Student: What chemical problem does this site on Pygmaiobacter massiliensis acylphosphatase pose for an antibody?

Tutor: It mixes nonpolar side chains with charges of both signs and exposed loop backbone. A binder has to cover the greasy parts without leaving polar groups stranded. All structures and binding effects here are inferred by computation, not observed.

Student: The target sequence is: MRKIERRELILEGSVQGVGLRWFAKTTAERIGLTGWVENQENGTVTIEVQGPCGQIDLFCEILQAGRAFISVEQMQQRKLPLEKETQFIIR

The starting antibody Fv is: VH: EVQLVESGGGLVQPGGSLRLSCAASGFTFKIHYLSWVRQAPGKGLEWVSVINVFGDTEYADSVKGRFTISRHNSKNTLYLQMNSLRAEDTAVYYCARNGSRGQVWGQGTTVTVSS VL: DIVMTQSPSFLSASVGDRVTITCRASQGIDNYHAWYQQKPGKAPKLLIYAASKLASGVPSRFSGSGSGTEFTLTISSLQPEDFATYYCQQAFLNDGLTFGQGTKLEIK

Modelled complex:
Amino acid sequence: MRKIERRELILEGSVQGVGLRWFAKTTAERIGLTGWVENQENGTVTIEVQGPCGQIDLFCEILQAGRAFISVEQMQQRKLPLEKETQFIIR
Amino acid sequence: EVQLVESGGGLVQPGGSLRLSCAASGFTFKIHYLSWVRQAPGKGLEWVSVINVFGDTEYADSVKGRFTISRHNSKNTLYLQMNSLRAEDTAVYYCARNGSRGQVWGQGTTVTVSS
Amino acid sequence: DIVMTQSPSFLSASVGDRVTITCRASQGIDNYHAWYQQKPGKAPKLLIYAASKLASGVPSRFSGSGSGTEFTLTISSLQPEDFATYYCQQAFLNDGLTFGQGTKLEIK
């Protein structure tokens, strides 16, 4: 039985201006997760992501493995209440 | 220790086919982009193909329609199927793992296309 | 494909010299740029990634700069072990990972 979660992820590193928001959106769509990704003024990226907890773990692993000079040096996570949503969007 | 070991190279006639393999170890294979790069004798590096974590692929124009990259995640293996081979395909073929800090390379396998 | 053009193709210099190699992209690639060193019979070794970041274990005499279409690799004081061929590479949006034609560096 899959456990559905919603998590806030705060990403630090070479994460803005490197295509990370598109990478996150594409990855989430391919593994069936909903939520959003947003650049923050302090240079971090915030993601809210929702779906089966195993798929969220996979999502985090893919982002941390990175590609093409996207470097997630730190990732902080916390659980959030579930929300009704059908997409993963860039904000 | 990250390792990439290419195999399957050899001598083949023009118009022939060959399948290269790249055995990977020391890292989580399924979450990385993987690529093939070749180097003709005395020449520079030429990117050949890339495959992402979902199996989507891109190819250099020089090989498009003739070469097929694929991956088998449970075997930790990357493949390059090369068809309709030409003399200009003669090269050392390297397997590479793409990541946030550039590429990690194997030692290469040699393909020679000659009558 | 994005075409990467290196200059010069061949360079001869003495130990202790400052050496500069340039690379031009046929379109803007932001900082999705890397430099590699290759010695005969060996696989390429990453020197610089993200245009200016030094790879682990690479001596500090190597540096990279540039963004957009123009990129530079500098060796501040050439050492005998720096005899090699140098390649630039673009990794823009994973739409191909094309290399420059190479710069062969010989030490006088």
């Amino acid at each position: 039985m899959r456990k559905i979660e919603r998590r806030e992820l705060i990403l630090e590193g070479s994460v803005q201006g490197v295509g990370l928001r598109w990478f996150a959106k594409t990855t989430a769509e391919r593994i069936g997760l909903t939520g959003w990704v947003e650049n923050q003024e302090n240079g971090t990226v915030t993601i809210e992501v929702q779906g089966p907890c195993g798929q969220i773990d996979l999502f985090c692993e893919i982002l941390q493995a990175g590609r093409a000079f996207i470097s997630v040096e730190q990732m902080q996570q916390r659980k959030l209440p579930l929300e009704k949503e059908t997409q993963f969007i860039i904000r | 220790e990250v390792q990439l070991v290419e195999s399957g190279g050899g001598l083949v006639q023009p118009g022939g086919s060959l399948r290269l393999s790249c055995a990977a170890s020391g890292f989580t294979f399924k979450i990385h982009y993987l690529s093939w790069v070749r180097q003709a004798p005395g020449k520079g590096l030429e990117w050949v193909s890339v495959i992402n974590v979902f199996g989507d692929t891109e190819y250099a124009d020089s090989v498009k329609g003739r070469f097929t990259i694929s991956r088998h995640n449970s075997k930790n293996t990357l493949y390059l199927q090369m068809n309709s081979l030409r003399a200009e395909d003669t090269a050392v073929y390297y397997c590479a793992r793409n990541g946030s800090r550039g590429q990690v390379w194997g030692q290469g396998t040699t393909v020679t296309v000659s009558s | 494909d994005i075409v990467m053009t290196q200059s010069p193709s061949f360079l001869s210099a003495s130990v202790g010299d400052r050496v500069t190699i340039t690379c031009r992209a046929s379109q803007g690639i932001d900082n999705y740029h890397a430099w590699y060193q290759q010695k005969p019979g060996k696989a390429p070794k990453l020197l610089i990634y993200a245009a200016s970041k030094l790879a682990s274990g690479v001596p500090s005499r190597f540096s990279g700069s540039g963004s957009g279409t123009e990129f530079t690799l500098t060796i501040s004081s050439l050492q005998p072990e720096d005899f090699a061929t140098y390649y630039c590479q673009q990794a823009f949006l994973n739409d191909g990972l094309t290399f420059g034609q190479g710069t062969k560096l010989e030490i006088k």

Tutor: Numbering is sequential along each chain. HC and LC mark the binder's heavy and light chains, and unprefixed residues are the target's. Each candidate is built on and compared with the baseline, the best design so far.

Student: HC I31, in CDR-H1, rests against the target helix at E61, I62 and A65. Can you tell me whether HC I31V damages the interface?

Tutor: No, it likely benefits binding, and it becomes the baseline. Valine keeps those contacts, while HC V53 now reaches I62. The shorter side chain may let the neighboring loop settle closer.

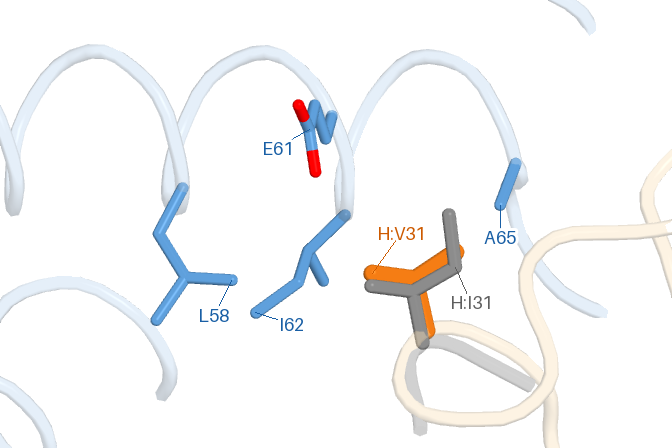
HC I31V beside target E61, I62 and A65, with the old side chain gray, the new one orange and target residues blue. Each close-up shows one of several predicted models, with close polar atoms joined by dashes; some don't hold up in repeat predictions, and the text doesn't count them.

Student: HC G99 in CDR-H3 skims residues A65 to F69, and LC A50 in CDR-L2 contacts F69. Does HC G99K + LC A50K disrupt association?

Tutor: No, predicted association is about the same, so the baseline stays. LC K50 adds contact with V18, and HC S100 gains a backbone hydrogen bond to A68. Losing hydrogen bonds to V18 and S14, and contact with S71, may offset that.

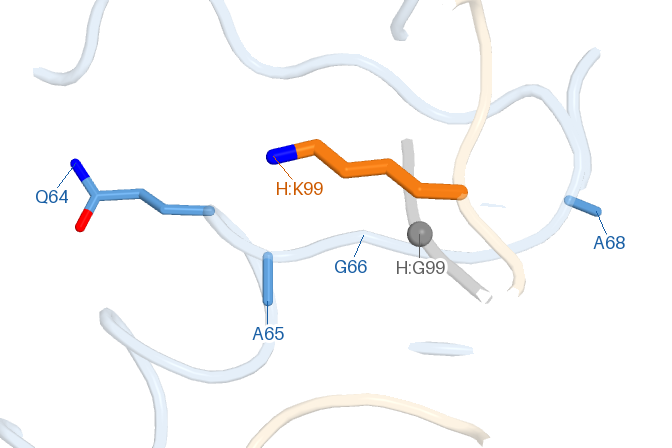
HC G99K near target Q64, A65 and A68.

Student: HC D56 in CDR-H2 forms a salt bridge with target R30, and LC A34 in CDR-L1 grazes F69. Does HC D56E + LC A34M improve complementarity?

Tutor: No, predicted binding worsens sharply. The salt bridge survives, but methionine finds no stable partner, LC Y49 loses F69 and HC V53 loses I62. The added bulk may displace nearby packing, though either change could be responsible.

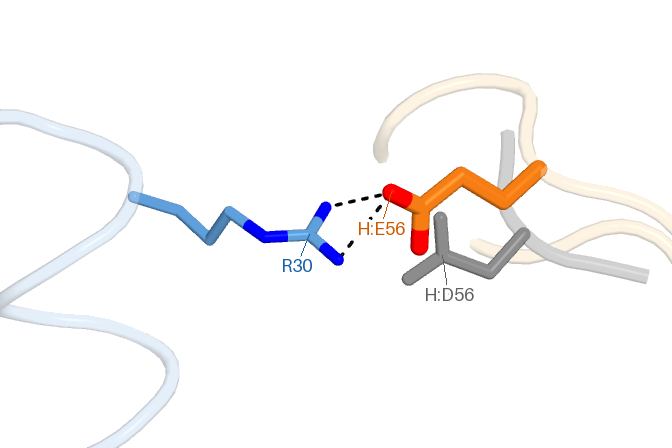
HC D56E beside target R30.

Student: HC F54 in CDR-H2 covers target T27, R30, I31 and I62. HC S100 in CDR-H3 touches S71 and bonds backbone to backbone with A65. Would HC F54Y + HC S100A damage the interface?

Tutor: Yes, binding likely suffers. Tyrosine retains only target R30, and alanine keeps S71 but loses the A65 bond. A hydroxyl may be unwelcome in the largely nonpolar patch that phenylalanine covers.

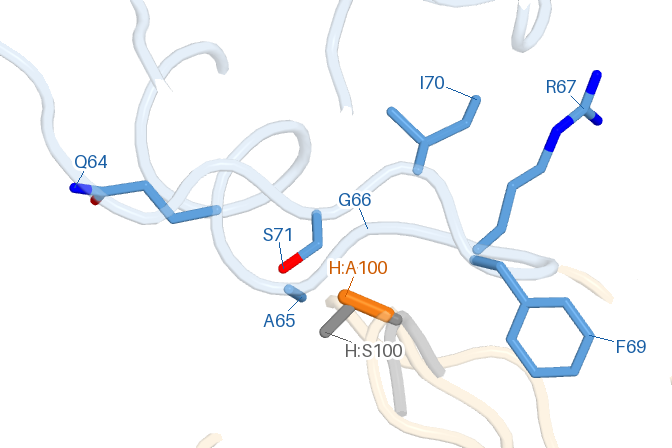
HC S100A near target A65, F69 and S71.

Student: HC H32 in CDR-H1 lies against A65. LC Y32 in CDR-L1 contacts V18 and F69 and hydrogen-bonds to the V18 backbone. Does HC H32Y + LC Y32R disrupt association?

Tutor: No, association is predicted to improve, and both changes join the baseline. Each new residue keeps its predecessor's partners, with arginine supplying the hydrogen bond, so the contacts do not explain the gain.

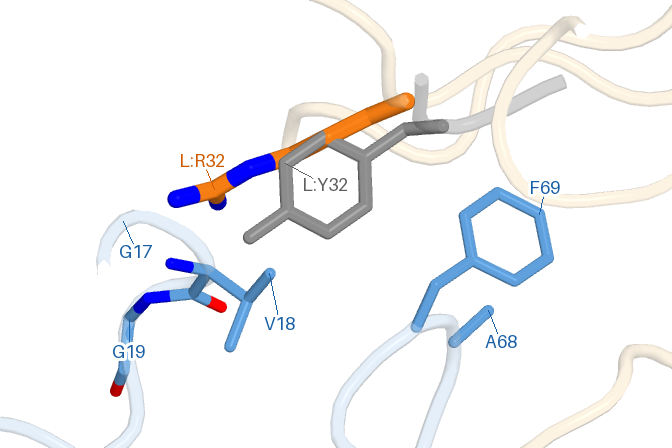
LC Y32R beside target V18 and F69.

Student: HC Y33 in CDR-H1 contacts F23 and R67, LC N31 in CDR-L1 brushes F69, and LC R32 holds V18 and F69. Does HC Y33T + LC N31K + LC R32L improve complementarity?

Tutor: No, modelled binding worsens. Threonine loses both partners, and lysine remains peripheral. Leucine keeps the packing, but its side chain cannot hydrogen-bond to V18. Losing the ring, the bond or both plausibly accounts for the decline.

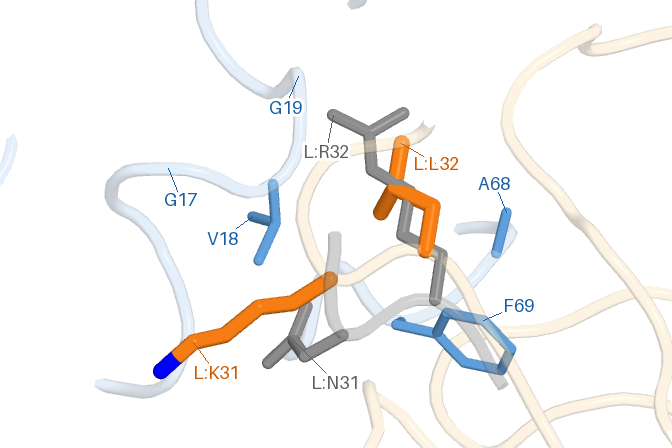
LC R32L + LC N31K near target V18, G19 and F69.

Student: HC Y33 still meets F23 and R67, while HC N98 in CDR-H3 hardly reaches G66. Can you tell me whether HC Y33W + HC N98D damages the interface?

Tutor: No, it likely benefits binding, and this is the new baseline. Tryptophan lies against R67, while aspartate forms a salt bridge with R67 and a hydrogen bond to the A68 backbone. Offering arginine both a broad ring and an opposite charge probably outweighs some contacts lost around A68 and F69.

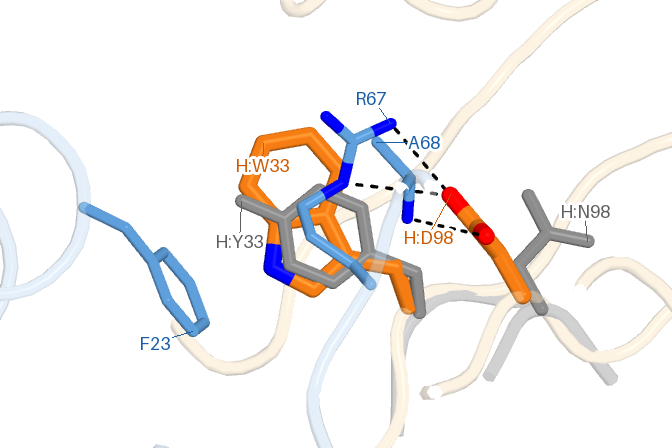
HC Y33W + HC N98D with target F23, R67 and A68.

Student: HC F54 sits on target T27, R30 and I31, and HC G99 skirts residues A65 to F69. Does HC F54R + HC G99N disrupt association?

Tutor: Yes, predicted association is severely disrupted. No reliable bound arrangement emerges, so there are no contacts to interpret. Placing a positive charge near target R30 could be costly, as could losing glycine's flexibility.

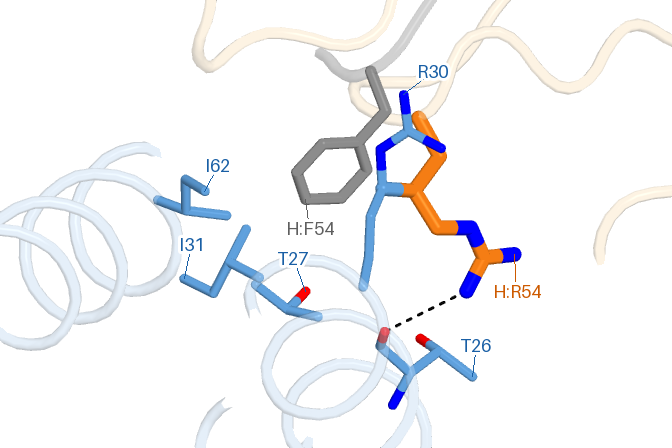
HC F54R near target T27, R30 and I31.

Student: LC N31 grazes G17 and V18, LC R32 bonds to V18, and LC N94 in CDR-L3 brushes W22 and R67. Does LC N31T + LC R32W + LC N94D improve complementarity?

Tutor: No, binding is expected to worsen. Tryptophan contacts V18 and A68 without the hydrogen bond, LC A91 loses A68, and the other two new residues stay marginal. The bulky ring may fit this loop less well.

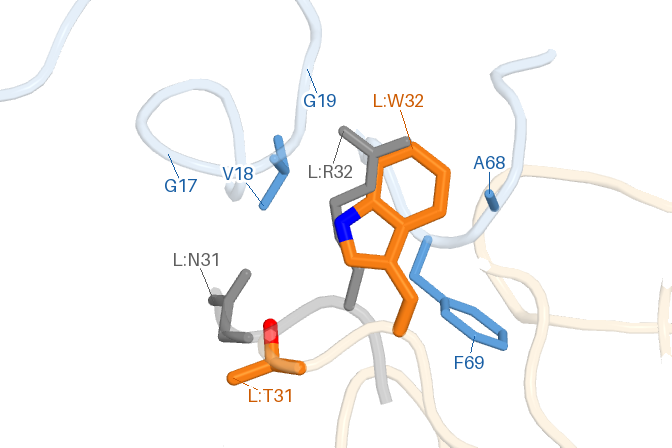
LC R32W + LC N31T near target V18, A68 and F69.

Student: HC K30 in CDR-H1 has no lasting target contact. Would HC K30R damage the interface?

Tutor: No, binding likely holds about level, and the baseline stays. Arginine forms a salt bridge with E61, but the attraction may only just repay the cost of shedding water and immobilizing a flexible side chain.

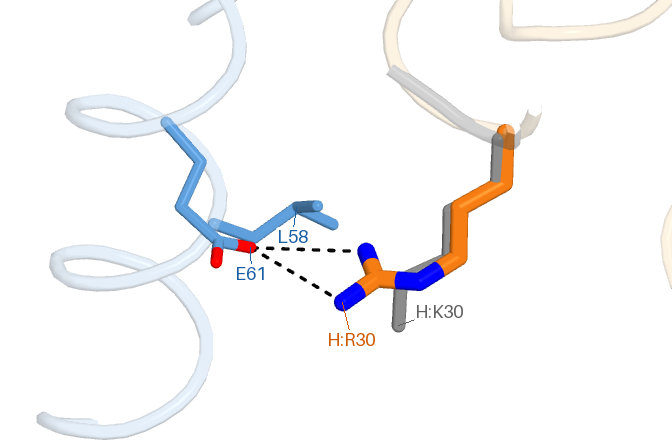
HC K30R beside target L58 and E61.

Student: HC Y32 leans on A65, and LC R32 both touches V18 and bonds to its backbone. Does HC Y32A + LC R32L disrupt association?

Tutor: Yes, computed association is much weaker. Alanine loses A65, and leucine touches V18 without the bond. Weakening the hold of both chains at once may explain the large drop.

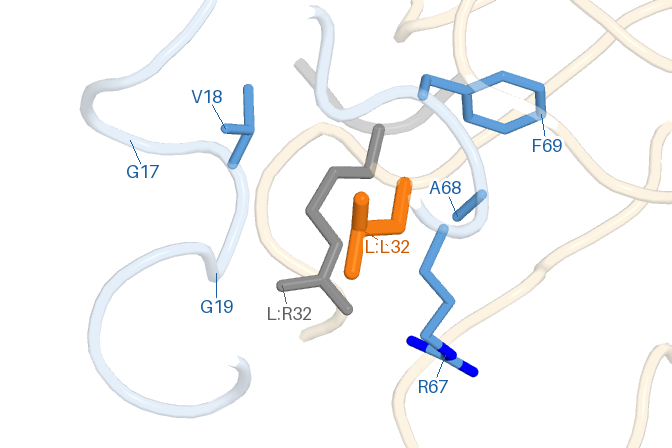
LC R32L near target G17, V18 and G19.

Student: With HC Y32 on A65 and HC G99 only skimming the target, does HC Y32K + HC G99A improve complementarity?

Tutor: No, predicted binding worsens. Lysine still touches A65, alanine gains a backbone bond to A68, and HC S100 switches its backbone bond from A65 to F69. The lost ring or rearranged CDR-H3 may matter, but the contacts give no clear answer.

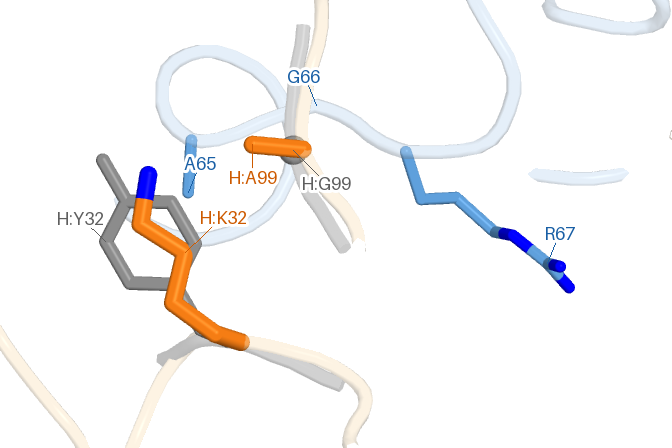
HC G99A + HC Y32K near target A65, G66 and R67.

Student: HC Y32 contacts A65, HC W33 contacts R67, and HC G102 in CDR-H3 grazes F69. Can you tell me whether HC Y32V + HC W33F + HC G102S damages the interface?

Tutor: Yes, binding likely suffers. Phenylalanine meets F23 and R67, but valine scarcely reaches A65 and serine has no steady partner. HC D98 packs less against R67, and HC S100 loses A65 and S71, suggesting a loosened CDR-H3.

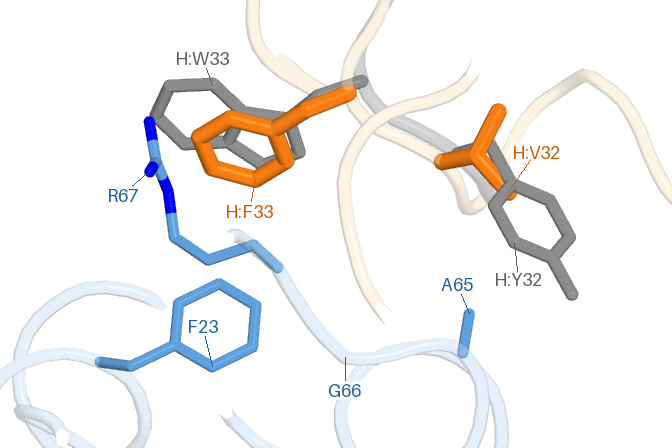
HC W33F + HC Y32V with target F23, A65 and R67.

Student: HC F54 covers target T27, R30 and I31, while HC G102 just brushes F69. Does HC F54L + HC G102R disrupt association?

Tutor: Yes, the predicted disruption is large. Leucine retains only target R30, arginine finds no stable contact, and hydrogen bonds to A65 and S14 disappear. Hydrophobicity without the ring's shape may be insufficient, although replacing glycine could also hurt.

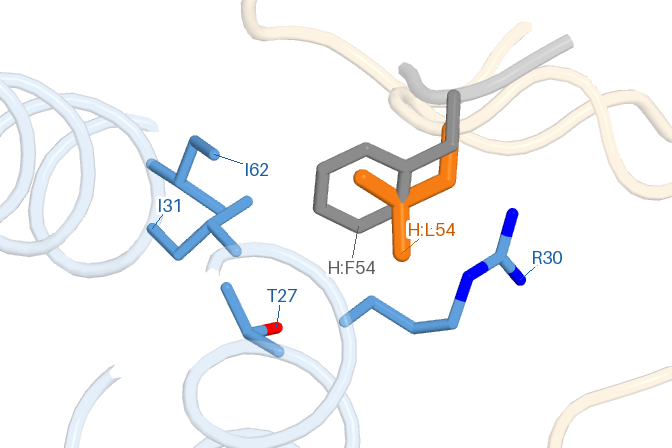
HC F54L near target T27, R30, I31 and I62.

Student: HC K30 lacks a steady partner, HC S100 bonds to A65 and touches S71, and neighboring HC R101 grazes F69. Does HC K30R + HC S100G + HC R101K improve complementarity?

Tutor: Yes, predicted binding improves, and all three enter the baseline. HC R30 pairs with E61, glycine keeps the A65 bond but gives up S71, and lysine lightly touches S71. Since HC K30R alone makes little difference, the CDR-H3 changes probably contribute, perhaps by relaxing the backbone.

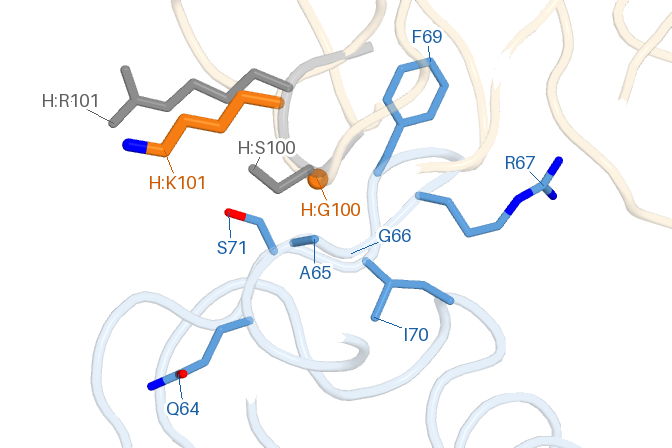
HC S100G + HC R101K near target A65, F69 and S71.

Student: LC L93 in CDR-L3 rests against R67. Would LC L93S damage the interface?

Tutor: No, binding likely holds, and the baseline is unchanged. A backbone hydrogen bond to R67 replaces the packing, LC L97 reaches A68, and LC R32 loses its V18 bond. These seem to balance, so that bond is probably not indispensable.

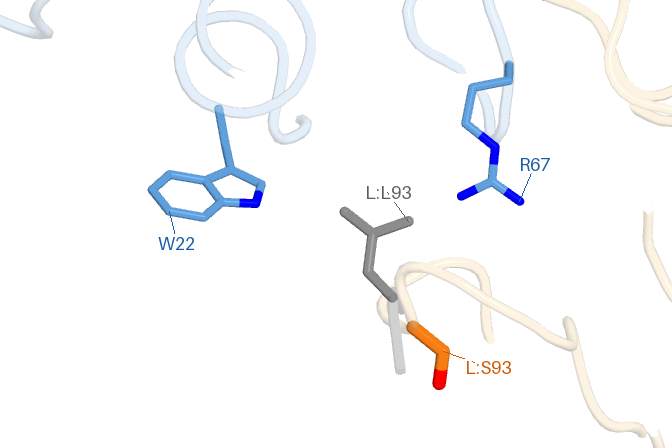
LC L93S beside target W22 and R67.

Student: HC D98 engages R67 and A68, LC R32 bonds to V18, and LC A50 now only grazes S14 and F69. Does HC D98N + LC R32Y + LC A50G disrupt association?

Tutor: Yes, modelled association falls steeply. Tyrosine bonds to the V18 and G19 backbone and contacts V18 and F69, while glycine stays marginal. Asparagine merely brushes G66, so losing the R67 salt bridge and A68 bond is the likeliest cause, though it is not isolated.

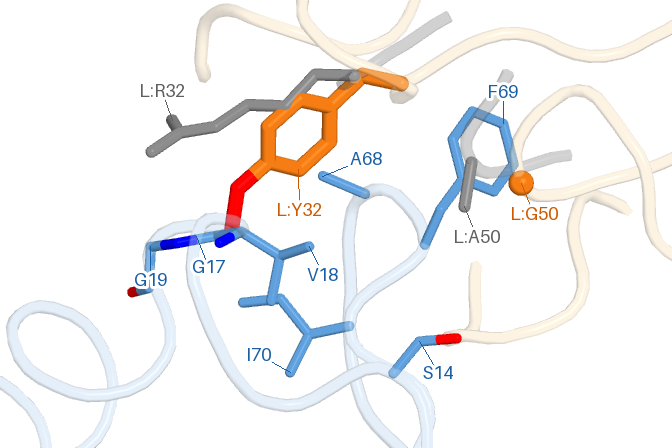
LC R32Y + LC A50G near target S14, V18, G19 and F69.

Student: Which design is best overall?

Tutor: The one carrying HC K30R + HC I31V + HC H32Y + HC Y33W + HC N98D + HC S100G + HC R101K + LC Y32R. It is predicted to bind far better than the start, with a confidently modelled interface.

Its sequence is: VH: EVQLVESGGGLVQPGGSLRLSCAASGFTFRVYWLSWVRQAPGKGLEWVSVINVFGDTEYADSVKGRFTISRHNSKNTLYLQMNSLRAEDTAVYYCARDGGKGQVWGQGTTVTVSS VL: DIVMTQSPSFLSASVGDRVTITCRASQGIDNRHAWYQQKPGKAPKLLIYAASKLASGVPSRFSGSGSGTEFTLTISSLQPEDFATYYCQQAFLNDGLTFGQGTKLEIK

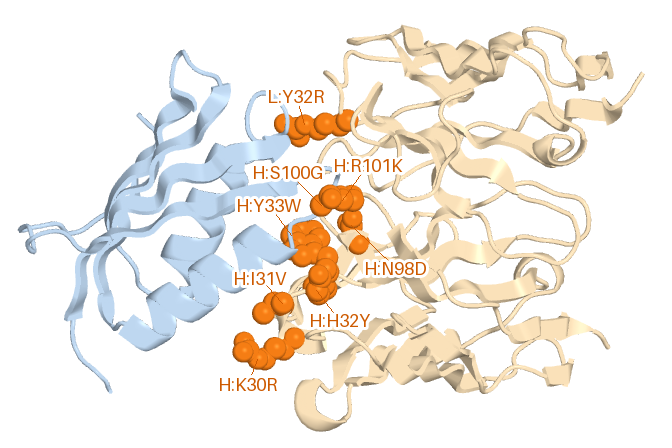
The final complex, with the target pale blue, the binder pale orange and changed side chains as orange spheres.

Student: So what does this target want from a binder?

Tutor: Along the helices, the predictions favor closely fitted packing: compact HC V31 against E61, I62 and A65, aromatic HC Y32 on A65, and nonpolar HC F54 across target T27, R30, I31 and I62. HC D56 pairs with target R30, while the bridge from HC R30 to E61 adds little alone.

At the loops, they favor a large ring and a carboxylate around R67, supplied by HC W33 and HC D98. HC G100 offers a backbone bond to nearby A65, LC R32 donates a hydrogen bond to V18, and small LC A34 and LC A91 join LC Y49 around F69.

They disfavor candidates that replace HC F54, strip the rings from HC Y32 or HC W33, neutralize HC D98, put leucine or tryptophan in place of LC R32, or enlarge LC A34 or HC G102. Those warnings all come from combined changes, so each position's share of the cost remains uncertain.